The target is a ricin B lectin domain-containing protein from the fungus Jaapia argillacea MUCL 33604. The site is made mostly of loops, with an acidic stretch beside a hydrophobic patch, and the binder is a nanobody.

Target sequence: MSNVTGKLQSGTYRIKNVDSGAFATLPDANTGSAVIASKDTDNDDTKWNITLLSSDKYLVANYVFANYAYVGAAPSSGDRVAARSDQYQWVIKETSTKGQYLIYPNNNDSLFWGLVSGTDKTAVKLDSAANDKDKWNFIRAQA

Starting nanobody: EVQLVESGGGLVQAGGSLRLSCVASGITISSNAMAWYRQPPGNERDWVATISRTIIRYADSVKGRFTVSRDNAKNTLYLQMNSLEPEDTATYYCWDANNNIWGQGTLVTVSS

Predicted structure:
């Protein structure tokens, strides 16, 4: 499967970091668990159900666990992206490079999902930079 | 109509075993991500176990005691619960992740 381009549509995706090639995943269904990096390309826990809302924001739900990717109302650099049963609306926007996206809080356009390290199981955190560590490819996955 | 119906709950003494069933109708569950959750009396719903085509995962509190499985021919998800403890007392729910559908639950009571 190839990287999607353009306005991201609702669907099931794997979310791959541009720098490391690692996928965003959840390790379990516990509330508060961090969204983490995984190099495992085949597991269902790296799949996400992405919903485009009429507000042009996105819900990002894990495919196998009943939790959403979530940050609090006052996001700060270094905050972990964590699992909650409560919905959180994200902005997902393609950069000037086709197929590469930034994911950021609905109330802060200067903080982005990022990985400080390509090491497996590294937590996804909000980062103020917008380099390849903070950019993501979306790859359609079978639901 | 898609339905999930749990059964097999009841009263059991600590140390005992039960097998819960979740029968699906209106869908084939063989390729679906499925899970068991439980709600202890007066508490929030807690995750118990997840099964999909590629993963099987358990909450730490049940590892080694509970086994999730499914029988595709019977379109049924199972939870085998061994070495039951009073803290396992809860209503147990089946969840189909693909359709985001919950069953109505089956009560398990573990007496000391």
């Amino acid at each position: 499967m190839s990287n999607v381009t353009g306005k991201l549509q609702s669907g099931t995706y794997r979310i791959k970091n541009v720098d490391s090639g690692a996928f965003a995943t959840l390790p379990d269904a516990n509330t508060g668990s961090a969204v983490i990096a995984s190099k495992d390309t085949d597991n269902d826990d790296t799949k996400w159900n992405i919903t485009l809302l009429s507000s042009d924001k996105y819900l990002v739900a894990n495919y196998v666990f009943a939790n959403y990717a979530y940050v609090g109302a006052a996001p700060s650099s270094g905050d972990r992206v964590a699992a909650r049963s409560d919905q959180y609306q994200w902005v997902i926007k393609e950069t000037s490079t086709k197929g590469q996206y930034l994911i950021y809080p609905n109330n802060n356009d200067s903080l982005f999902w990022g990985l400080v390290s390509g090491t497996d199981k590294t937590a996804v955190k909000l980062d103020s930079a917008a380099n390849d560590k903070d950019k993501w490819n979306f790859i359609r996955a079978q639901a | 109509e898609v339905q999930l119906v749990e059964s097999g709950g009841g009263l059991v003494q600590a140390g005992g075993s039960l097998r819960l069933s979740c029968v699906a109708s209106g869908i084939t569950i063989s390729s679906n991500a499925m899970a068991w959750y439980r709600q202890p009396p007066g508490n929030e719903r807690d995750w118990v176990a997840t099964i999909s085509r590629t993963i099987i995962r358990y909450a730490d509190s049940v590892k080694g005691r509970f086994t999730v499985s499914r029988d595709n021919a019977k379109n049924t998800l199972y939870l085998q619960m061994n070495s039951l403890e009073p803290e396992d007392t809860a209503t147990y729910y089946c969840w189909d992740a693909n359709n985001n559908i919950w069953g109505q639950g089956t009560l398990v009571t573990v007496s000391s």

Numbering runs sequentially along each chain and follows no antibody scheme. All structures and binding effects here, however plausible, are computed predictions rather than measurements.

At the start, the nanobody's second binding loop, CDR2, meets target Asn43, Asp44 and Asp45. CDR1, CDR3 and several framework residues cover the patch from target Tyr63 to Ala66. This nanobody serves as the current lead until a design outranks it.

## Design 1: positions 55 and 57

With histidine in place of Ile55 and lysine in place of Arg57, the design ranks far worse. Ile55 rests against target Asn43 and Val64, whereas histidine leaves the valine and hydrogen-bonds to target Asn43 and Asp45. Lysine preserves arginine's contacts. Binder Ser52 and Thr54 both lose hydrogen bonds to target Asp44, which may outweigh the gains.

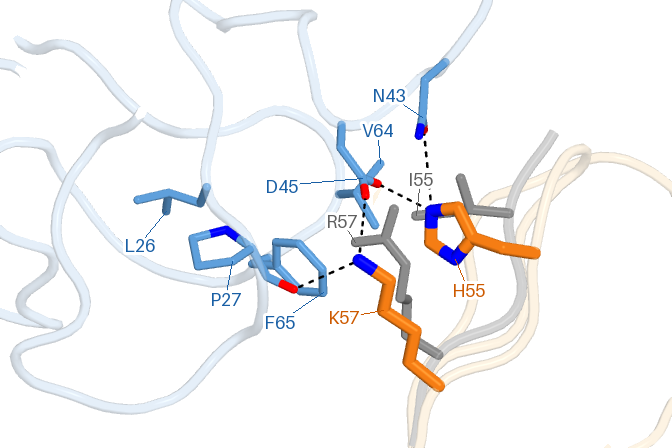
His55 and Lys57 near target Pro27, Asn43 and Asp45, with old side chains gray, new ones orange and target residues blue. These views use one predicted model apiece and draw its polar contacts as dashes; the text counts only contacts that most of the models share.

## Design 2: positions 33 and 57

Glycine in place of Ala33, together with lysine in place of Arg57, improves predicted binding. Alanine's packing against target Tyr63 and Val64 gives way to a backbone hydrogen bond to that tyrosine. Lysine, like arginine, bonds to the backbone of target Pro27 and forms a salt bridge with target Asp45.

Elsewhere, binder Ala97 gains contact with target Tyr63, and binder Arg53 pairs with target Asp42 while nearing the like-charged target Arg14. Removing a methyl group may let the loops settle better, though neither substitution is tested alone. Both pass into the current lead.

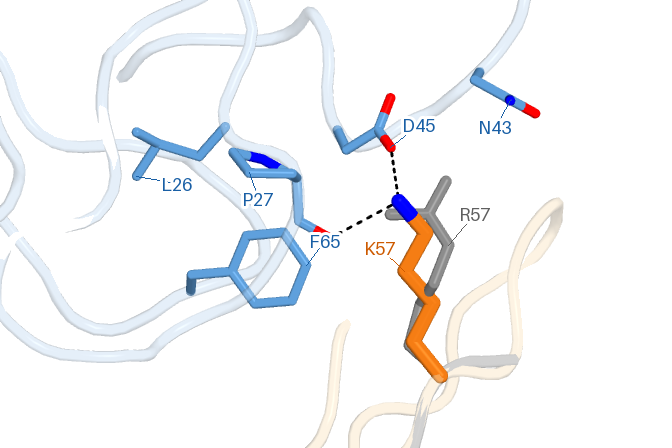
Lysine in place of Arg57, near target Pro27 and Asp45.

## Design 3: positions 33 and 52

Proline in place of both Gly33 and Ser52 greatly reduces predicted binding. No reliable bound structure emerges. Proline has neither a backbone NH nor a hydroxyl, so it probably cannot keep the original hydrogen bonds to target Tyr63 and Asp44.

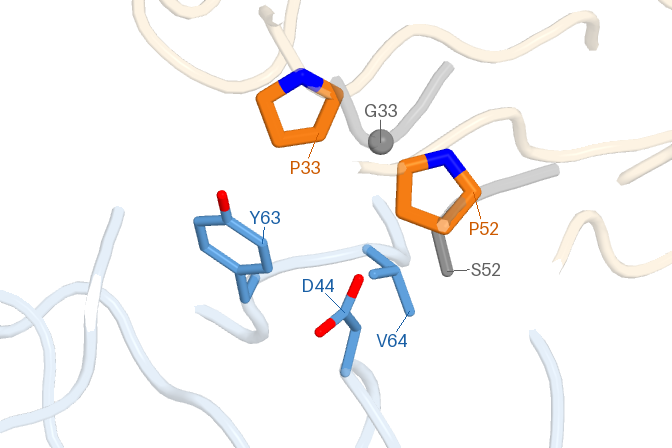
Pro33 and Pro52 with target Asp44, Tyr63 and Val64.

## Design 4: positions 54 and 57

This design has asparagine in place of Thr54 and phenylalanine in place of Lys57, and it ranks far worse. Its placement on the target is uncertain. In the current lead, Thr54 packs against and hydrogen-bonds to target Asn43 and Asp44. Asparagine may fit there poorly, and phenylalanine cannot supply the salt bridge to target Asp45.

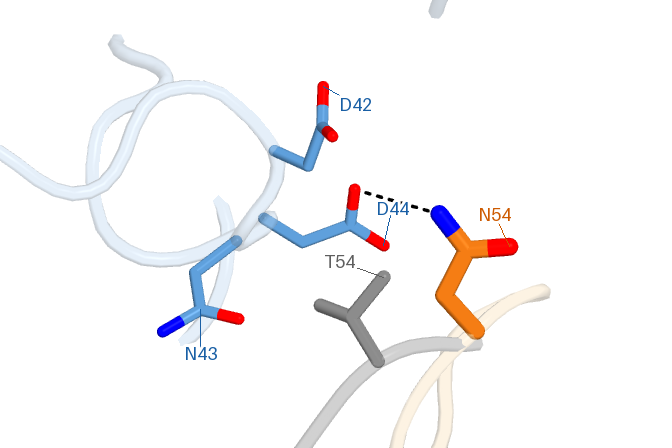
Asparagine in place of Thr54, with target Asp42, Asn43 and Asp44.

## Design 5: positions 52 and 53

Predicted binding is sharply reduced by lysine in place of Ser52 and leucine in place of Arg53. The new contacts cannot be assigned reliably. Leucine lacks the charge for arginine's salt bridges to target Asp42 and Asp44, and lysine may be too long for serine's space.

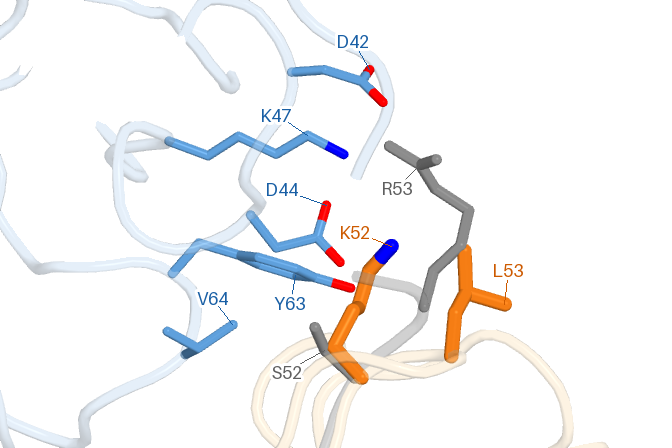
Lys52 and Leu53 laid onto the earlier design's pose, near target Asp42 and Asp44.

## Design 6: positions 54 and 55

Serine in place of Thr54 and phenylalanine in place of Ile55 give a design that ranks far worse. The modelled complex is too uncertain to interpret. Serine retains a hydroxyl, so the cost may lie in the missing methyl group or in a bulky ring beside target Asn43 and Val64.

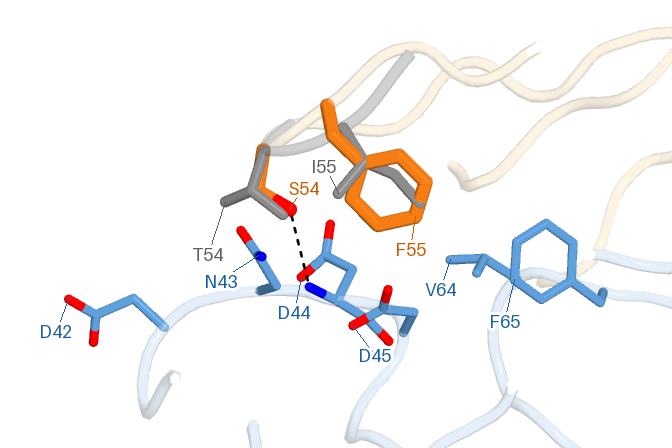
Ser54 and Phe55 with target Asn43, Asp44 and Val64.

## Design 7: positions 52 and 54

With arginine in place of both Ser52 and Thr54, predicted binding is much reduced. Despite their charge, neither arginine pairs with target Asp44, the partner of both old residues. Arg52 reaches target Tyr63 and Val64, and Arg54 finds no lasting contact. The nanobody shifts, breaking the hydrogen bonds from its Gly33 and Tyr37 to target Tyr63 and Ala66.

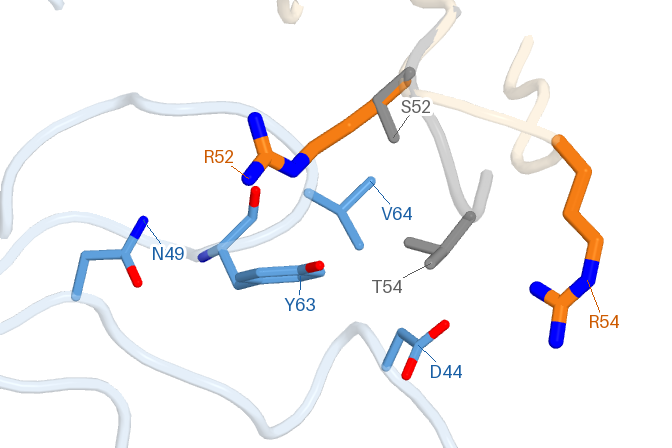
Arg52 and Arg54 near target Asp44 and Tyr63, with the old binder laid onto the new pose.

## Design 8: positions 31 and 55

Asparagine in place of Ser31 and leucine in place of Ile55 leave predicted binding essentially unchanged. Ser31 only grazes target Tyr63, so little is lost when asparagine makes no stable contact. Leucine lies against target Asp45 instead of Asn43 and Val64, suggesting that a similar aliphatic side chain is tolerated. Neither substitution is kept.

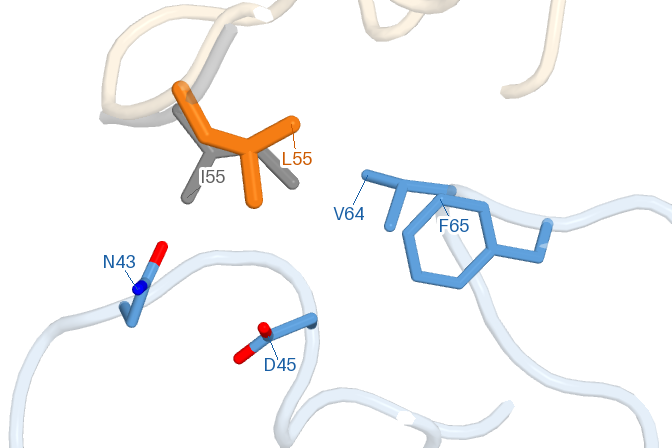
Leucine in place of Ile55, near target Asn43, Asp45 and Val64.

## Design 9: positions 53 and 54

A design with valine in place of Arg53 and histidine in place of Thr54 ranks far worse. It yields no dependable binding geometry. The two original residues bond extensively to target Asp42, Asn43 and Asp44, a network that an uncharged valine and a larger ring seem unlikely to rebuild.

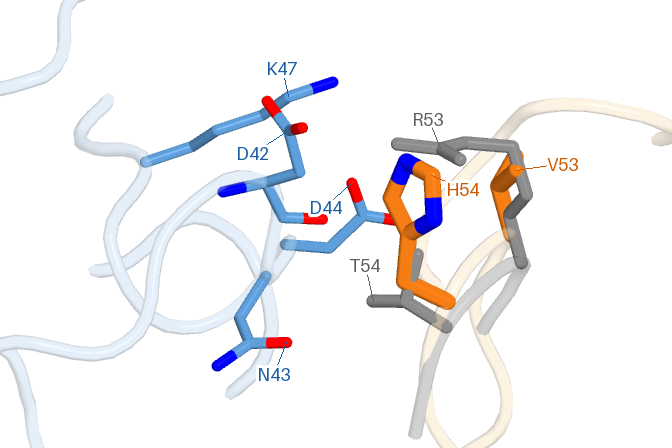
Val53 and His54 with target Asp42, Asn43 and Asp44.

## Design 10: positions 54 and 57

Leucine in place of Thr54, with arginine in place of Lys57, strongly reduces predicted binding. Leucine still touches target Asp44 and bonds to it through the binder backbone, but threonine's other hydrogen bonds vanish. Arginine keeps the salt bridge to target Asp45 while trading target Pro27 for Asn43. Since the starting nanobody accommodates Arg57, the lost hydroxyl is the likelier cause.

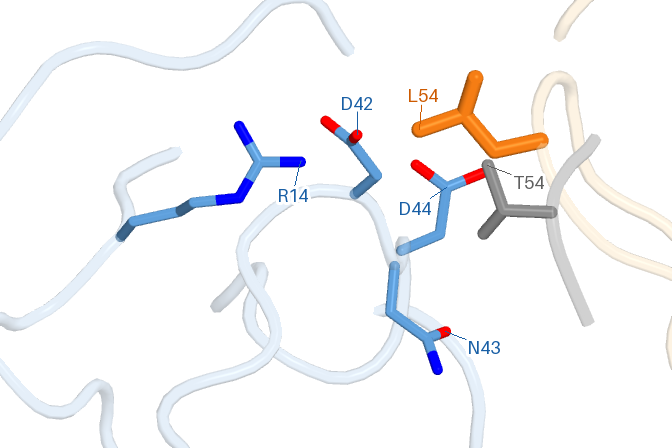
Leucine in place of Thr54, near target Asn43 and Asp44.

## Design 11: positions 32 and 52

With tryptophan in place of Asn32 and asparagine in place of Ser52, the design ranks worse. The nanobody sits differently on the target. Whereas Asn32 merely brushes target Tyr63, tryptophan lies against target Ala66, and residue 52 leaves target Asp44 for the backbone of target Tyr63. These contacts apparently do not make up for the old arrangement.

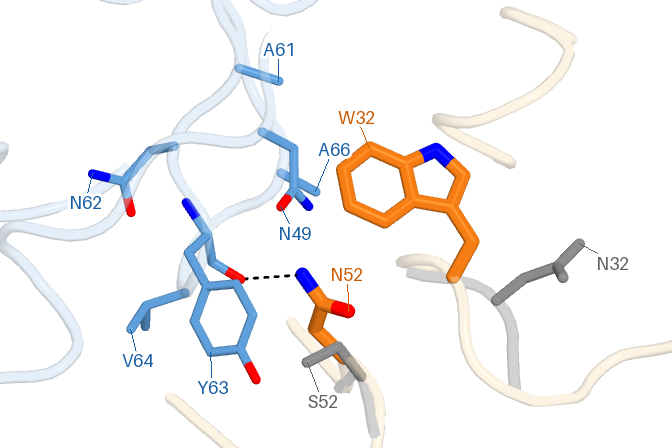
Trp32 and Asn52 near target Tyr63 and Ala66, with the old binder laid onto the new pose.

## Design 12: positions 52 and 55

Predicted binding is greatly reduced with glycine in place of Ser52 and leucine in place of Ile55. No trustworthy complex results. Because Leu55 is tolerated in design 8, suspicion falls on glycine, which removes the hydroxyl that bonds to target Asp44 and may loosen the loop.

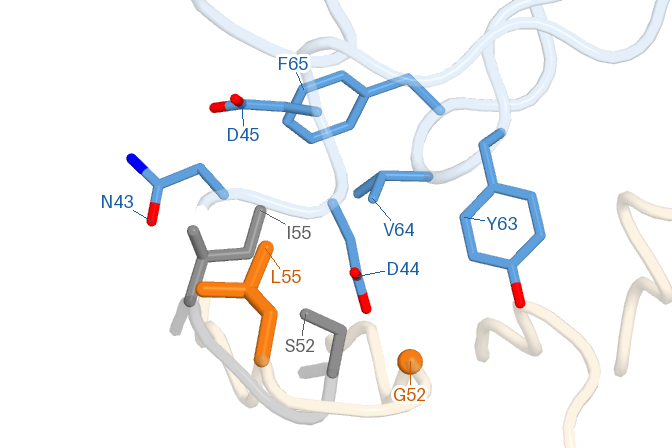
Gly52 and Leu55 with target Asp44, Asp45 and Val64.

## Design 13: positions 33 and 52

The combination of arginine in place of Gly33 and lysine in place of Ser52 ranks far worse. Where it would bind is unclear. Two long side chains plausibly crowd the space where small residues approach target Tyr63 and Asp44.

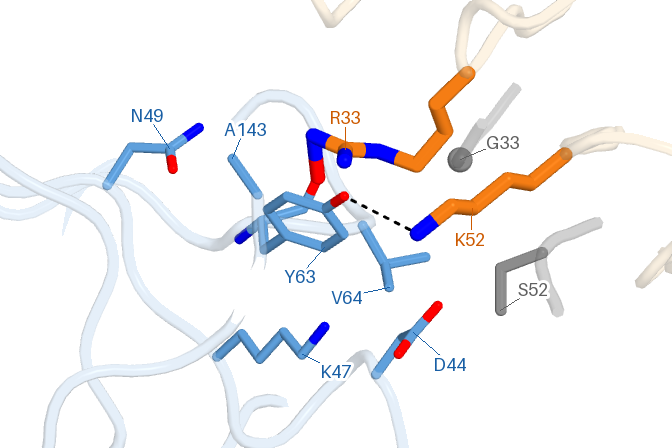
Arg33 and Lys52 with target Asp44, Lys47 and Tyr63.

## Design 14: positions 32 and 99

Predicted binding is improved by arginine in place of Asn32 and threonine in place of Asn99. Residue 32 still only skims target Tyr63, and residue 99 has no persistent target partner before or after. Binder Ile55 and Trp95 even lose packing against target Val64 and Phe65, respectively, so the contacts do not explain the gain. Both substitutions join the current lead.

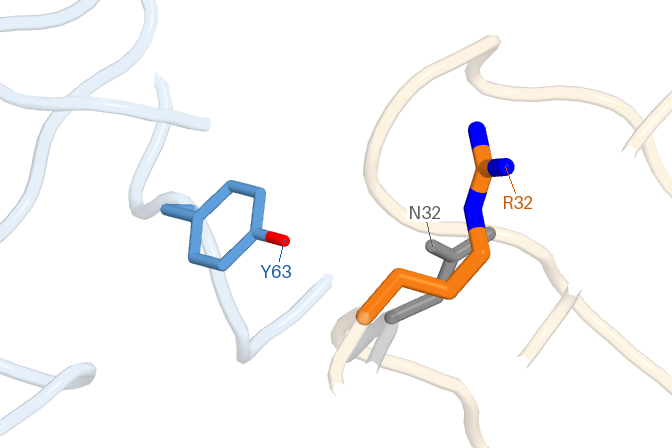
Arginine in place of Asn32, near target Tyr63.

## Design 15: positions 28 and 100

With serine in place of Thr28 and arginine in place of Asn100, the design ranks better. Residue 28 makes no stable target contact in either form. Asn100 scarcely reaches target Tyr68, whereas the longer arginine hydrogen-bonds to the backbone of target Asn62. Binder Ile55 also gains packing against target Val64 and Phe65. These contacts may account for the improvement, although the substitutions are not separated. Both are kept.

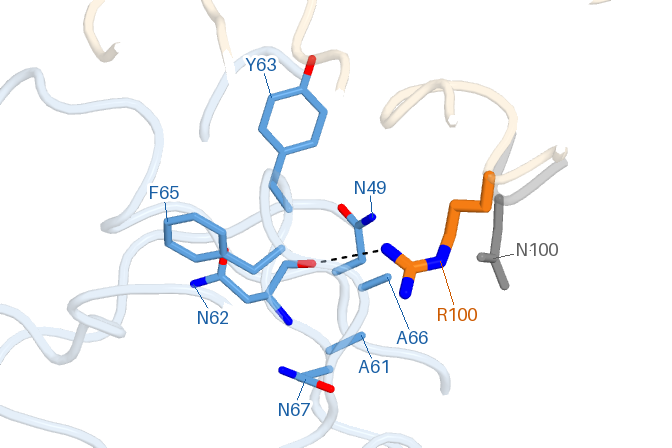
Arginine in place of Asn100, near target Asn62 and Tyr63.

## What the target asks of a binder

Design 15 is the best overall and ranks far better than the starting nanobody. It carries Ser28, Arg32, Gly33, Lys57, Thr99 and Arg100.

Final sequence: EVQLVESGGGLVQAGGSLRLSCVASGISISSRGMAWYRQPPGNERDWVATISRTIIKYADSVKGRFTVSRDNAKNTLYLQMNSLEPEDTATYYCWDANTRIWGQGTLVTVSS

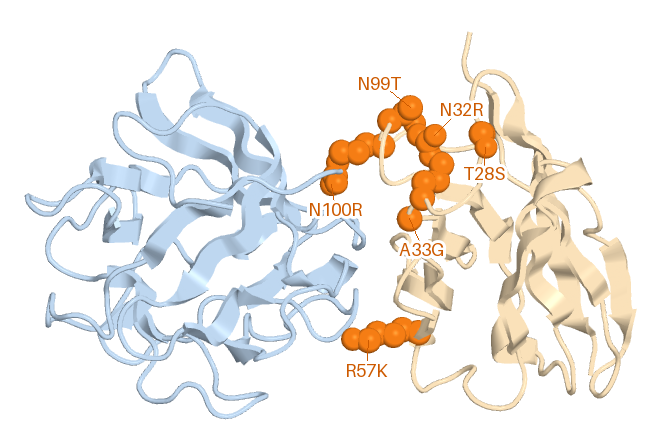
The final complex, with the target pale blue, the binder pale orange and side chains that differ from the start as orange spheres.

At the acidic stretch, the predictions favor a closely fitted CDR2. This means small hydroxyl-bearing residues, Ser52 and Thr54, at target Asp44, with Arg53 bridging to target Asp42 and Asp44 and a positive residue at 57 facing target Asp45. A medium-sized aliphatic side chain appears to suit position 55.

At the hydrophobic patch, the best design covers target Tyr63 to Ala66 with binder Tyr37, Trp47, Thr50, Trp95, Ala97, Asn98 and Trp102, none of them tested by substitution. The predictions also favor designs with glycine at 33, bonding to target Tyr63, and arginine at 100, reaching the backbone of target Asn62.

They disfavor replacing Ser52, Arg53 or Thr54, putting rings at 55 or 57, and putting proline or arginine at 33. Even beside target aspartates, designs with positive charge at 52 or 54 fare poorly, which suggests that fit matters as much as charge. Because every design changes two residues, each of these single-position preferences remains an inference.